A methionine on a helix of the target, the ATP synthase epsilon chain from Alphaproteobacteria, lies among hydrophobic side chains of the starting design, a 92-residue minibinder. All structures and binding effects here are model predictions, and experiments might show something different.

Target sequence: MRLRITDPTAIMVDREVAAIRAEDATGSFGILNGHADFLTALDISVVSWRDMDGRAGYCAVRNGILTVSGGNDVSIATREAHVGDDLDELETVVLRGYRERGDAERSGRTAATRLRMRAIRRMVEALQGVPAEIGL

Starting binder: MSAKELVKKIGGISQEVDESNFEEGIRKLVKAIKEKYTDNITLKRLEALIGESGEMIVIQYFDNVTIINYKGVFYVVPSEKADEFIEKLKSQ

Predicted structure:
Amino acid sequence: MRLRITDPTAIMVDREVAAIRAEDATGSFGILNGHADFLTALDISVVSWRDMDGRAGYCAVRNGILTVSGGNDVSIATREAHVGDDLDELETVVLRGYRERGDAERSGRTAATRLRMRAIRRMVEALQGVPAEIGL
Amino acid sequence: MSAKELVKKIGGISQEVDESNFEEGIRKLVKAIKEKYTDNITLKRLEALIGESGEMIVIQYFDNVTIINYKGVFYVVPSEKADEFIEKLKSQ
Repeated sequence: MRLRITDPTAIMVDREVAAIRAEDATGSFGILNGHADFLTALDISVVSWRDMDGRAGYCAVRNGILTVSGGNDVSIATREAHVGDDLDELETVVLRGYRERGDAERSGRTAATRLRMRAIRRMVEALQGVPAEIGL
Repeated sequence: MSAKELVKKIGGISQEVDESNFEEGIRKLVKAIKEKYTDNITLKRLEALIGESGEMIVIQYFDNVTIINYKGVFYVVPSEKADEFIEKLKSQ
């Protein structure tokens, strides 16, 4: 499974991985190879993965959008990314800085983001699942 | 040139979708897509980007058509013109 994490200027992570963990508004979730197509907005959080050798990697993200395509292509676009080996530092220092900045700007954008995600999902459903016009 | 002007010049369409027109806006856009792009409408790839201004861009790649959501507007473009259009959005 391939993981890419990008910010506006660069590819921060581009790796083959065995597993990914991320966090959205509903909580923490995992992605394995064969995962269904998926779109979600990530919380300010640490994305973690295990590589093919079983080694852990970590990246703090702010305003991340995660997509899964074809069961094995995971992409995260984020405003800020900080790759690190020290999970405690990422969670205690890096995320604190993101939250202080993010909290000042968040409330209306969260509602607008949820509306956009719902519209995008609805478009895919409407185009692919052509409804039969029958009286069920 | 604005995104709305560019999409028209490349033979595409746009539709703003918000709370006030959610189902109607989607229905109108789907109808227009199916009338113009009657080939296979199967999602090939889903991608998200963050542009230089920090704006989210979500891209739905279909066979002959590509649908881009930017600032609450759906842009529908021929797939052969999608990269050009996306690059313009990234730089705004």

The binder's second helix and several of its strands meet the target helix running from Leu115 to Gln128, which includes that methionine, Met123. The binder's second strand also lies along the target's strands. Each candidate makes replacements in the reference, the best binder so far, and is compared with it.

## Position 51

G51D leaves predicted binding essentially unchanged. In the binder's second strand, glycine and aspartate alike only graze target Pro8, so the new charge has no evident partner. The starting design remains the reference.

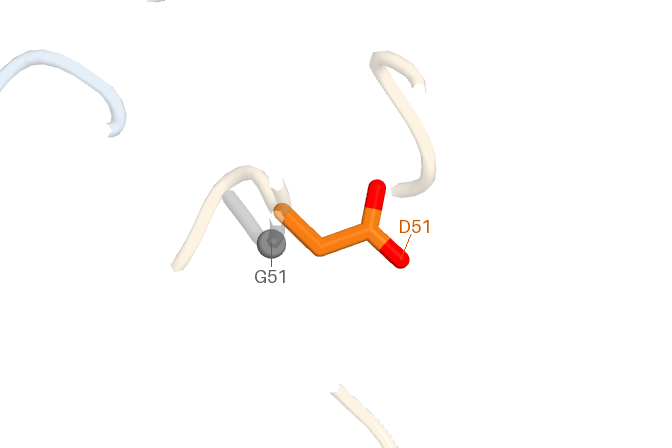
G51D is shown with no target residue close enough to draw; close-ups use gray for the old side chain, orange for the new and blue for the target. In every panel, a dashed line is a polar contact in that particular model; the text goes by what most predictions agree on, which may be fewer bonds.

## Positions 46 and 60

L46Y+Q60Y underperforms badly in silico, with no reliable bound arrangement. Binder Leu46 normally rests on target Leu39 and Thr67, while binder Gln60 touches target Ile120 and Val124 and hydrogen-bonds to the Ile120 backbone. Tyrosine may be too bulky at either strand position. Neither is kept.

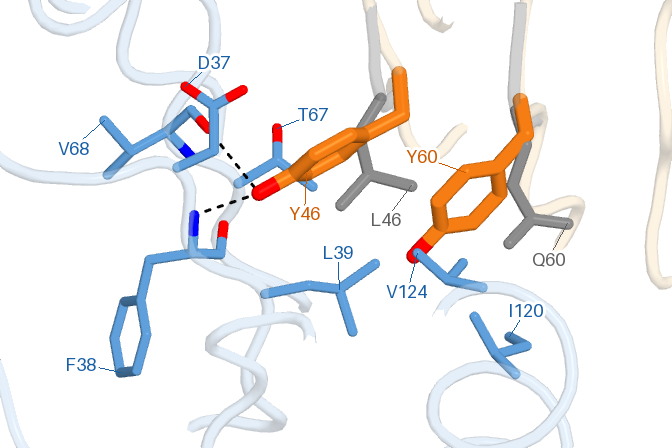
L46Y+Q60Y is shown with target residues including Leu39, Thr67, Ile120 and Val124.

## Positions 18 and 67

D18A+I67L is predicted to improve binding and becomes the reference. In the binder's fourth strand, Ile67 hardly reaches target Met123 and Leu127, whereas leucine, which branches farther from the backbone, settles against both. Loop position 18 only brushes target Leu115 before and after. Binder Glu47 also gains a salt bridge to target Arg4, and binder Ala48 a backbone hydrogen bond to target Ser75. Better hydrophobic packing is a plausible cause, though neither replacement is tested alone.

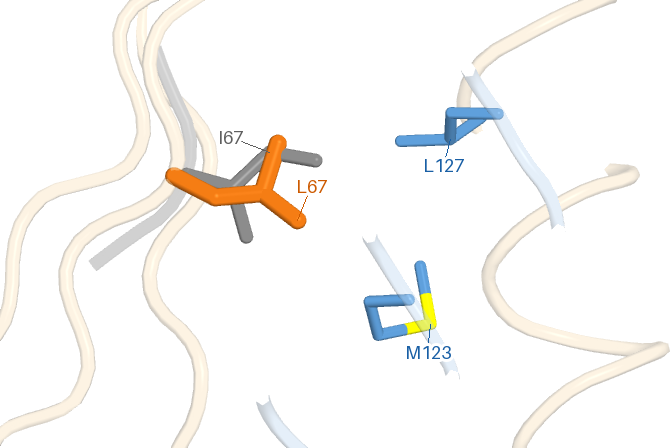
I67L is shown with target Met123 and Leu127.

## Positions 52 and 69

With E52D+N69Y, the modelled interaction gets much weaker, and the pair is dropped. Binder Asn69, in the fourth strand, hydrogen-bonds to target Arg116 and touches target Ile120. Tyrosine leans on target Arg116 and Ala119 but makes no such bonds. The shorter acid at loop position 52 loses a faint contact with target Pro8. The missing hydrogen bonds may matter, but the two effects cannot be separated.

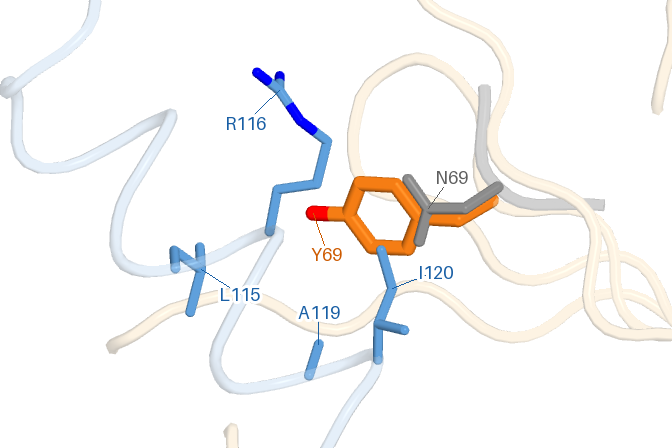
N69Y is shown with target Leu115, Arg116, Ala119 and Ile120.

## Position 19

E19D weakens predicted binding and is set aside. The binder's loop glutamate lies against target Leu115, and aspartate trades that contact for a salt bridge to target Arg118. The links to target Arg4 and Ser75 also disappear. The new ion pair apparently does not repay these losses.

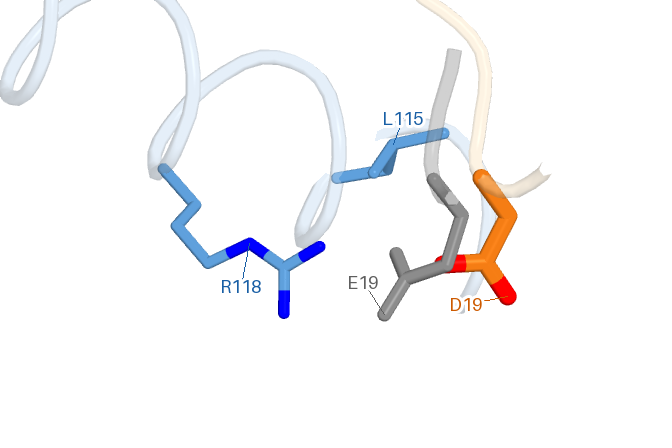
E19D is shown with target Leu115 and Arg118.

## Position 23

E23Q is predicted to impair binding, so glutamate stays. Glu23, on the binder's second helix, forms a salt bridge with target Arg122. Glutamine is similar in size but neutral and holds no lasting contact, which suggests that the charge is what counts.

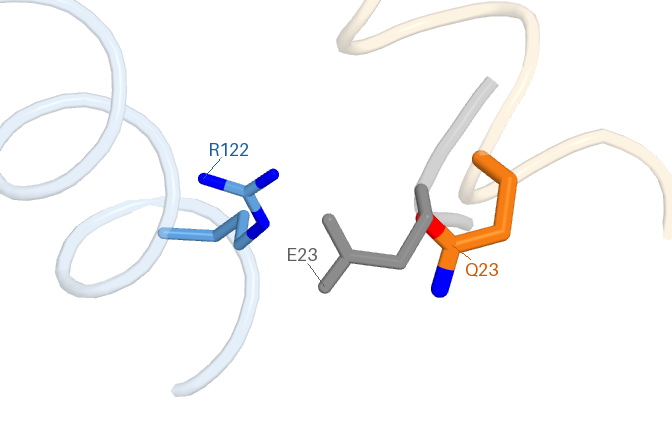
E23Q is shown with target Arg122.

## Position 41

I41L performs about as well as the reference in silico and is not adopted. The binder's loop isoleucine packs against target Leu127, while leucine forms a backbone-to-backbone hydrogen bond with it instead. The exchange seems roughly even.

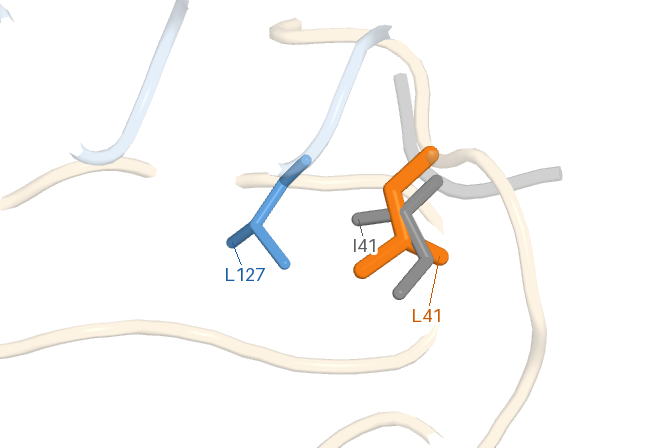
I41L is shown with target Leu127.

## Position 56

M56I outperforms the reference in silico and takes its place. In the binder's third strand, methionine spreads across target Gly64, Ile65, Ala77 and Thr78. Isoleucine touches only Ile65 and Ala77 of these and keeps the backbone hydrogen bond to target Arg116. Since the contacts shrink, the benefit may come from a stiffer, beta-branched side chain that suits a strand.

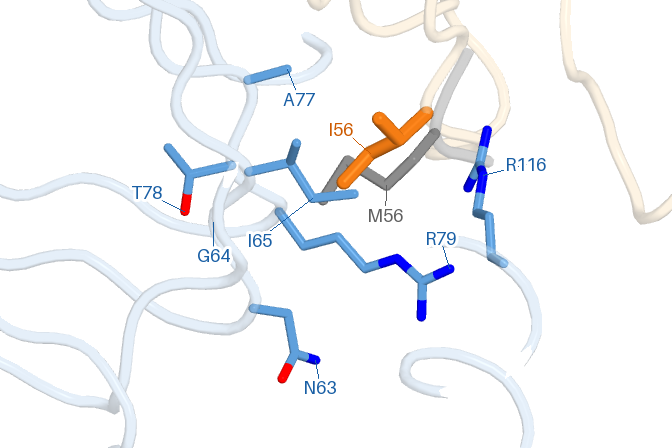
M56I is shown with target residues including Gly64, Ile65, Ala77, Thr78 and Arg116.

## Position 22

Predicted binding is weaker with F22D, which is discarded. Phe22, on the binder's second helix, covers target Leu115, Ala119 and the flanking Arg118 and Arg122. Aspartate finds no stable partner despite the nearby positive charges. This patch probably needs a broad nonpolar surface more than another acid.

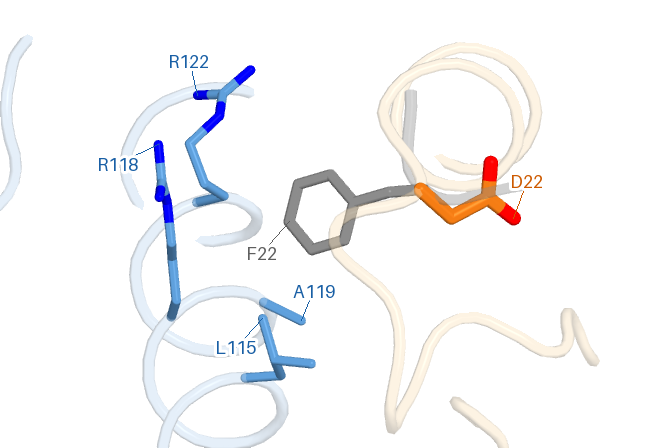
F22D is shown with target Leu115, Arg118, Ala119 and Arg122.

## Position 40

N40Q makes no appreciable difference to the modelled interaction. Neither amide at this binder loop position stays in contact with the target, so the extra length has little to act on. The reference keeps Asn40.

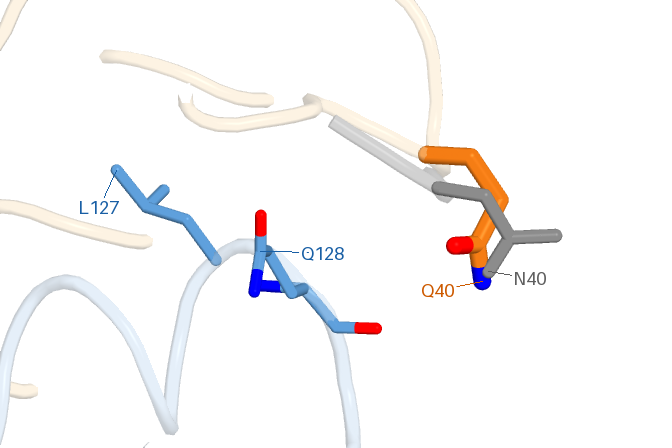
N40Q is shown with target Leu127 and Gln128.

## Positions 46 and 58

L46E+V58I underperforms in silico and is not carried forward. Glutamate preserves binder Leu46's backbone hydrogen bond to target Ser69, but trades packing on target Thr67 and Ile134 for Leu39. In the binder's third strand, Ile58 retains valine's contacts with target Ile65 and Ile120 and adds Arg116. A charge in largely nonpolar surroundings is the likelier problem, although crowding by isoleucine is possible.

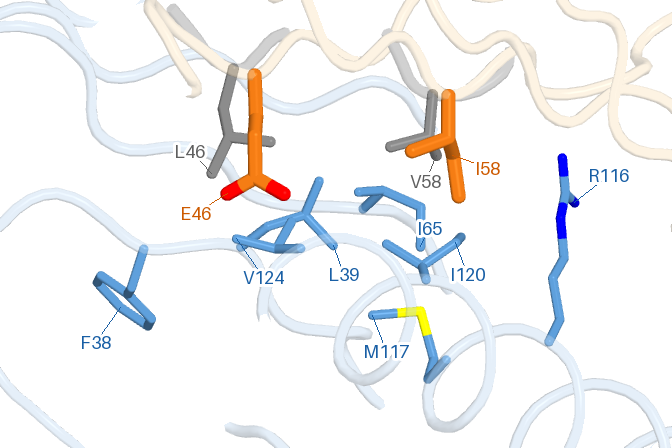
L46E+V58I is shown with target residues including Leu39, Ile65, Arg116 and Ile120.

## Positions 22 and 45

F22Q+R45Q is predicted to impair binding severely, yielding no dependable complex, and both are rejected. The pair removes the binder's aromatic cover over target Leu115 and Ala119. It also removes binder Arg45, a strand residue that sits near the like charge of target Arg4 but pairs with target Asp73. The result fits the earlier cost of losing Phe22, though losing the salt bridge may contribute.

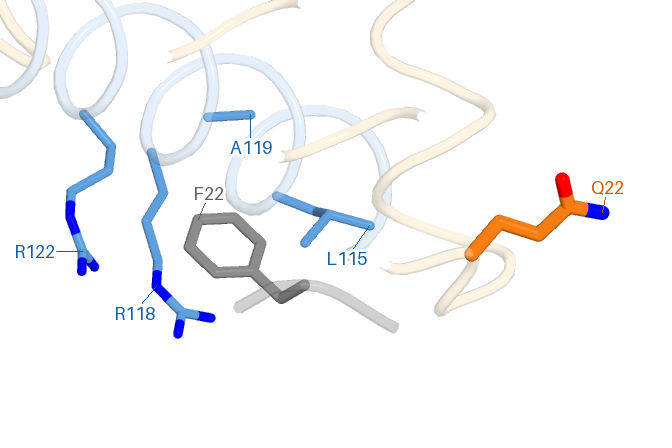
F22Q, overlaid on the earlier design's pose, is shown with target Leu115, Arg118, Ala119 and Arg122.

## Positions 56 and 57

The modelled interaction gets weaker with I56L+I57W, so both isoleucines stay. Binder Leu56 still meets target Ile65 but shifts from target Ala77 to Arg116. Next door, tryptophan loses isoleucine's marginal touch on Arg116, and the links to target Asp73 and Ser75 lapse. Giving up beta-branching at both positions might unsettle the binder's third strand.

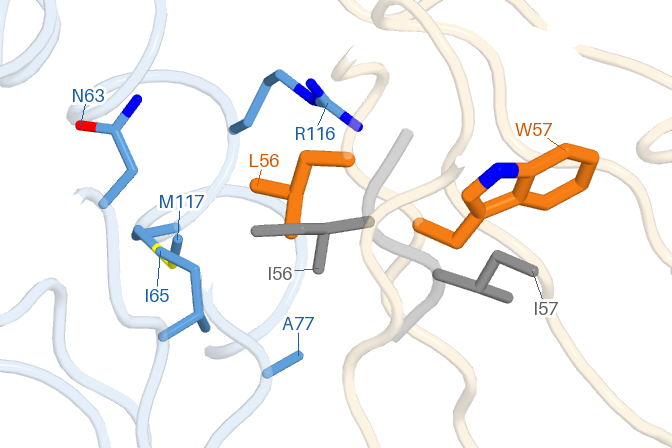
I56L+I57W is shown with target residues including Ile65, Ala77 and Arg116.

## Positions 33 and 62

Under I33F+F62K, predicted binding is far weaker, and the reference stands. Both original binder residues pack against target Leu127. Phenylalanine at helix position 33 maintains that contact, but lysine at strand position 62 does not, and binder Leu43 loses its hold on target Val124 and Gln128. A charge probably suits this hydrophobic cluster poorly, though the added ring could also distort it.

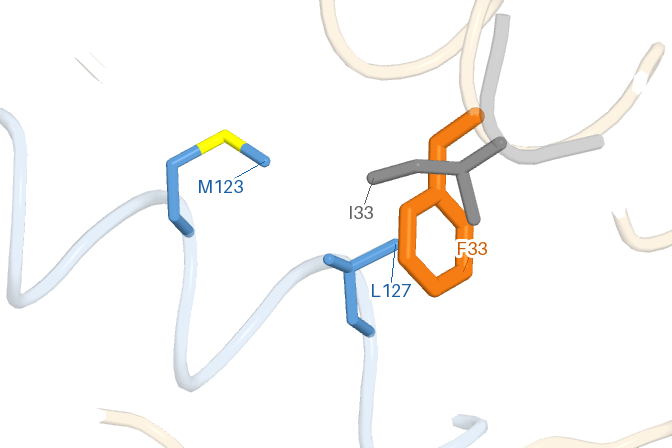
I33F is shown with target Met123 and Leu127.

## Positions 43 and 56

L43H+I56V is predicted to impair binding and goes no further. The binder's loop Leu43 rests on target Val124 and makes a backbone hydrogen bond to target Gln128, whereas histidine merely skims target Asp37. Binder Gln60 also lets go of target Ile120. Because Val56 keeps isoleucine's contacts, suspicion falls mainly on the more polar histidine.

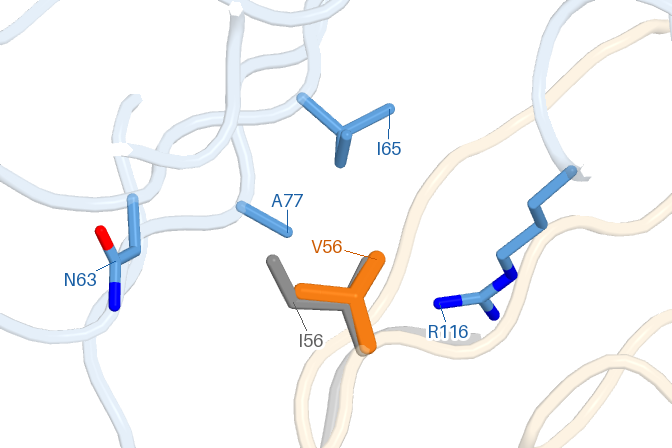
I56V is shown with target Asn63, Ile65, Ala77 and Arg116.

## Positions 50 and 51

I50V+G51D strengthens the modelled interaction, making this candidate the reference. In the binder's second strand, valine keeps isoleucine's contacts with target Thr6, Asp7 and Pro8 but withdraws from Ala77, Thr78 and Arg79. Binder Ile56 now reaches target Thr78, and binder Phe62 reaches target Val124. Binder Asp51 still only grazes Pro8. G51D alone was neutral in the starting design, so the smaller valine may be letting its neighbors settle, although the two replacements could cooperate.

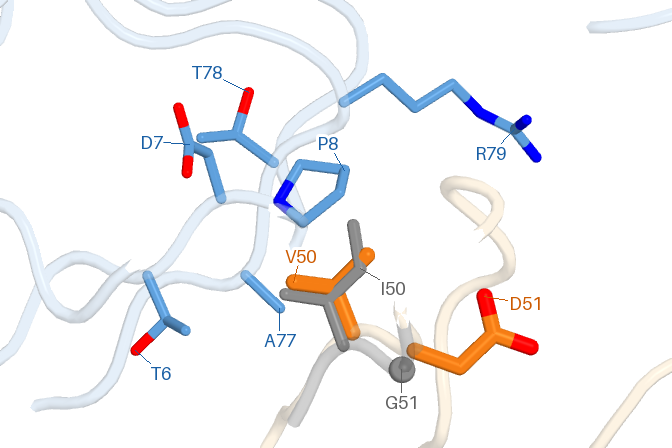
I50V+G51D is shown with target Thr6, Asp7, Pro8, Ala77, Thr78 and Arg79.

## Positions 58 and 62

V58Q+F62W underperforms in silico and is not retained. In the binder's third strand, glutamine puts a polar amide against target Ile65 and Ile120, where valine sat. Tryptophan keeps phenylalanine's contacts with target Val124 and Leu127 and adds Gln128, but binder Leu43 loses its hydrogen bond to Gln128 and binder Leu67 leaves Leu127. Buried polarity, excess bulk or both could be responsible.

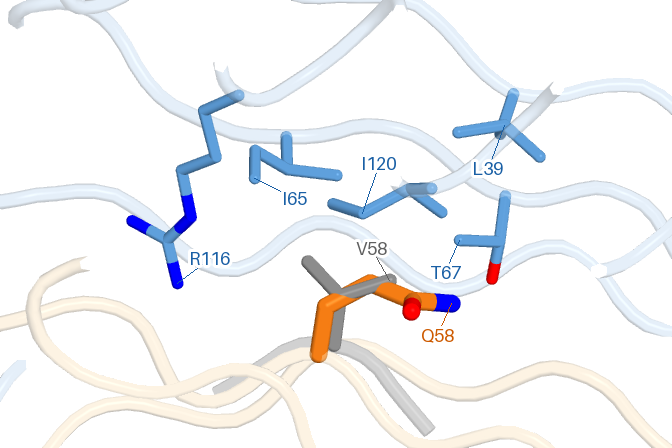
V58Q is shown with target residues including Ile65 and Ile120.

## Positions 33 and 52

I33P+E52D makes predicted binding much weaker, with no trustworthy docked structure, and is abandoned. Binder Ile33 packs on target Leu127, and proline, lacking a backbone amide hydrogen, may disrupt the helix there. Binder Glu52 has only slight contact with target Pro8. Still, E52D appears in another heavily weakened candidate and is never tested alone, so it may share the blame.

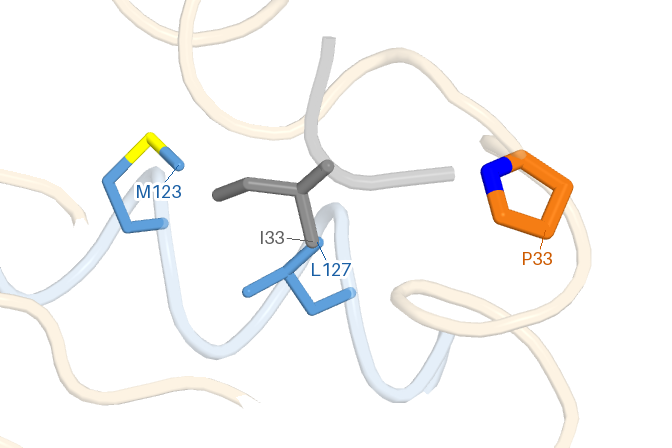
I33P, overlaid on the earlier design's pose, is shown with target Met123 and Leu127.

## Position 55

Predicted binding holds roughly level with E55A. Alanine removes the salt bridge between Glu55, in the binder's third strand, and target Arg79, so this ion pair seems to contribute little. The reference keeps its glutamate.

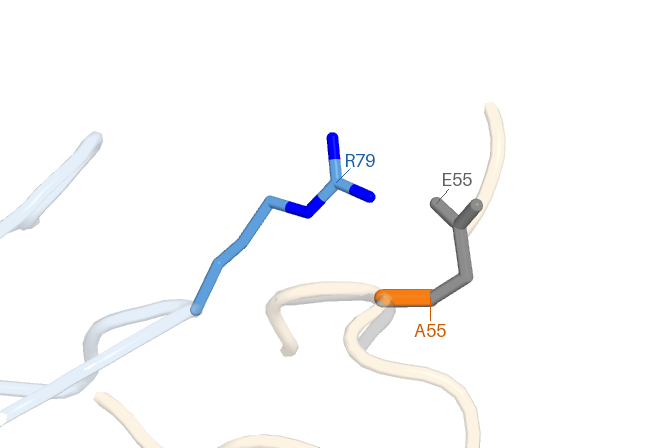
E55A is shown with target Arg79.

## The resulting design

The best design carries D18A+I50V+G51D+M56I+I67L. It far outperforms the starting binder in silico, and its interface is predicted with confidence.

Final binder: MSAKELVKKIGGISQEVAESNFEEGIRKLVKAIKEKYTDNITLKRLEALVDESGEIIVIQYFDNVTLINYKGVFYVVPSEKADEFIEKLKSQ

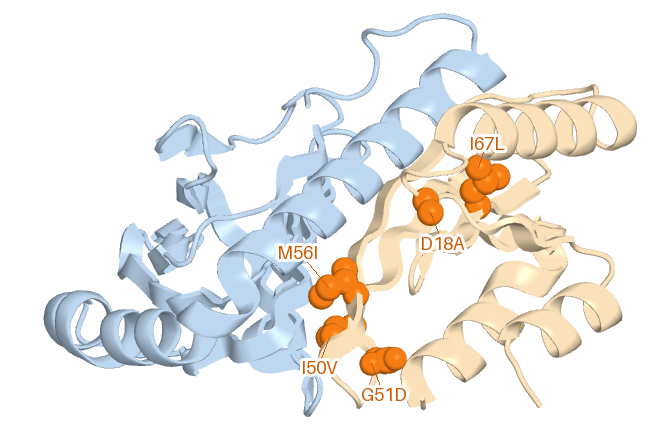
The whole final complex is shown with the target pale blue, the binder pale orange and side chains that differ from the start as orange spheres.

## What the predictions favor

The predictions favor hydrophobic cover along the target helix. Binder Phe22 lies over target Leu115 and Ala119, while binder Ile33, Leu43, Phe62 and Leu67 gather around target Met123, Val124 and Leu127. Toward the target's strands, they favor compact nonpolar side chains on the binder: Leu46, Val50, Ile56 and Val58. Support is most direct for Phe22 and Ile56, since the others are only changed in pairs.

Among polar binder residues, the predictions favor Glu23 opposite target Arg122 and glutamate over aspartate at position 19. Binder Gln60 and Asn69, which hydrogen-bond to the target helix, also look worth keeping, whereas Glu55 appears dispensable. Candidates fare worse in silico when they put polar or charged groups on the hydrophobic patches, larger aromatic rings into occupied sites, or proline in the binder's second helix.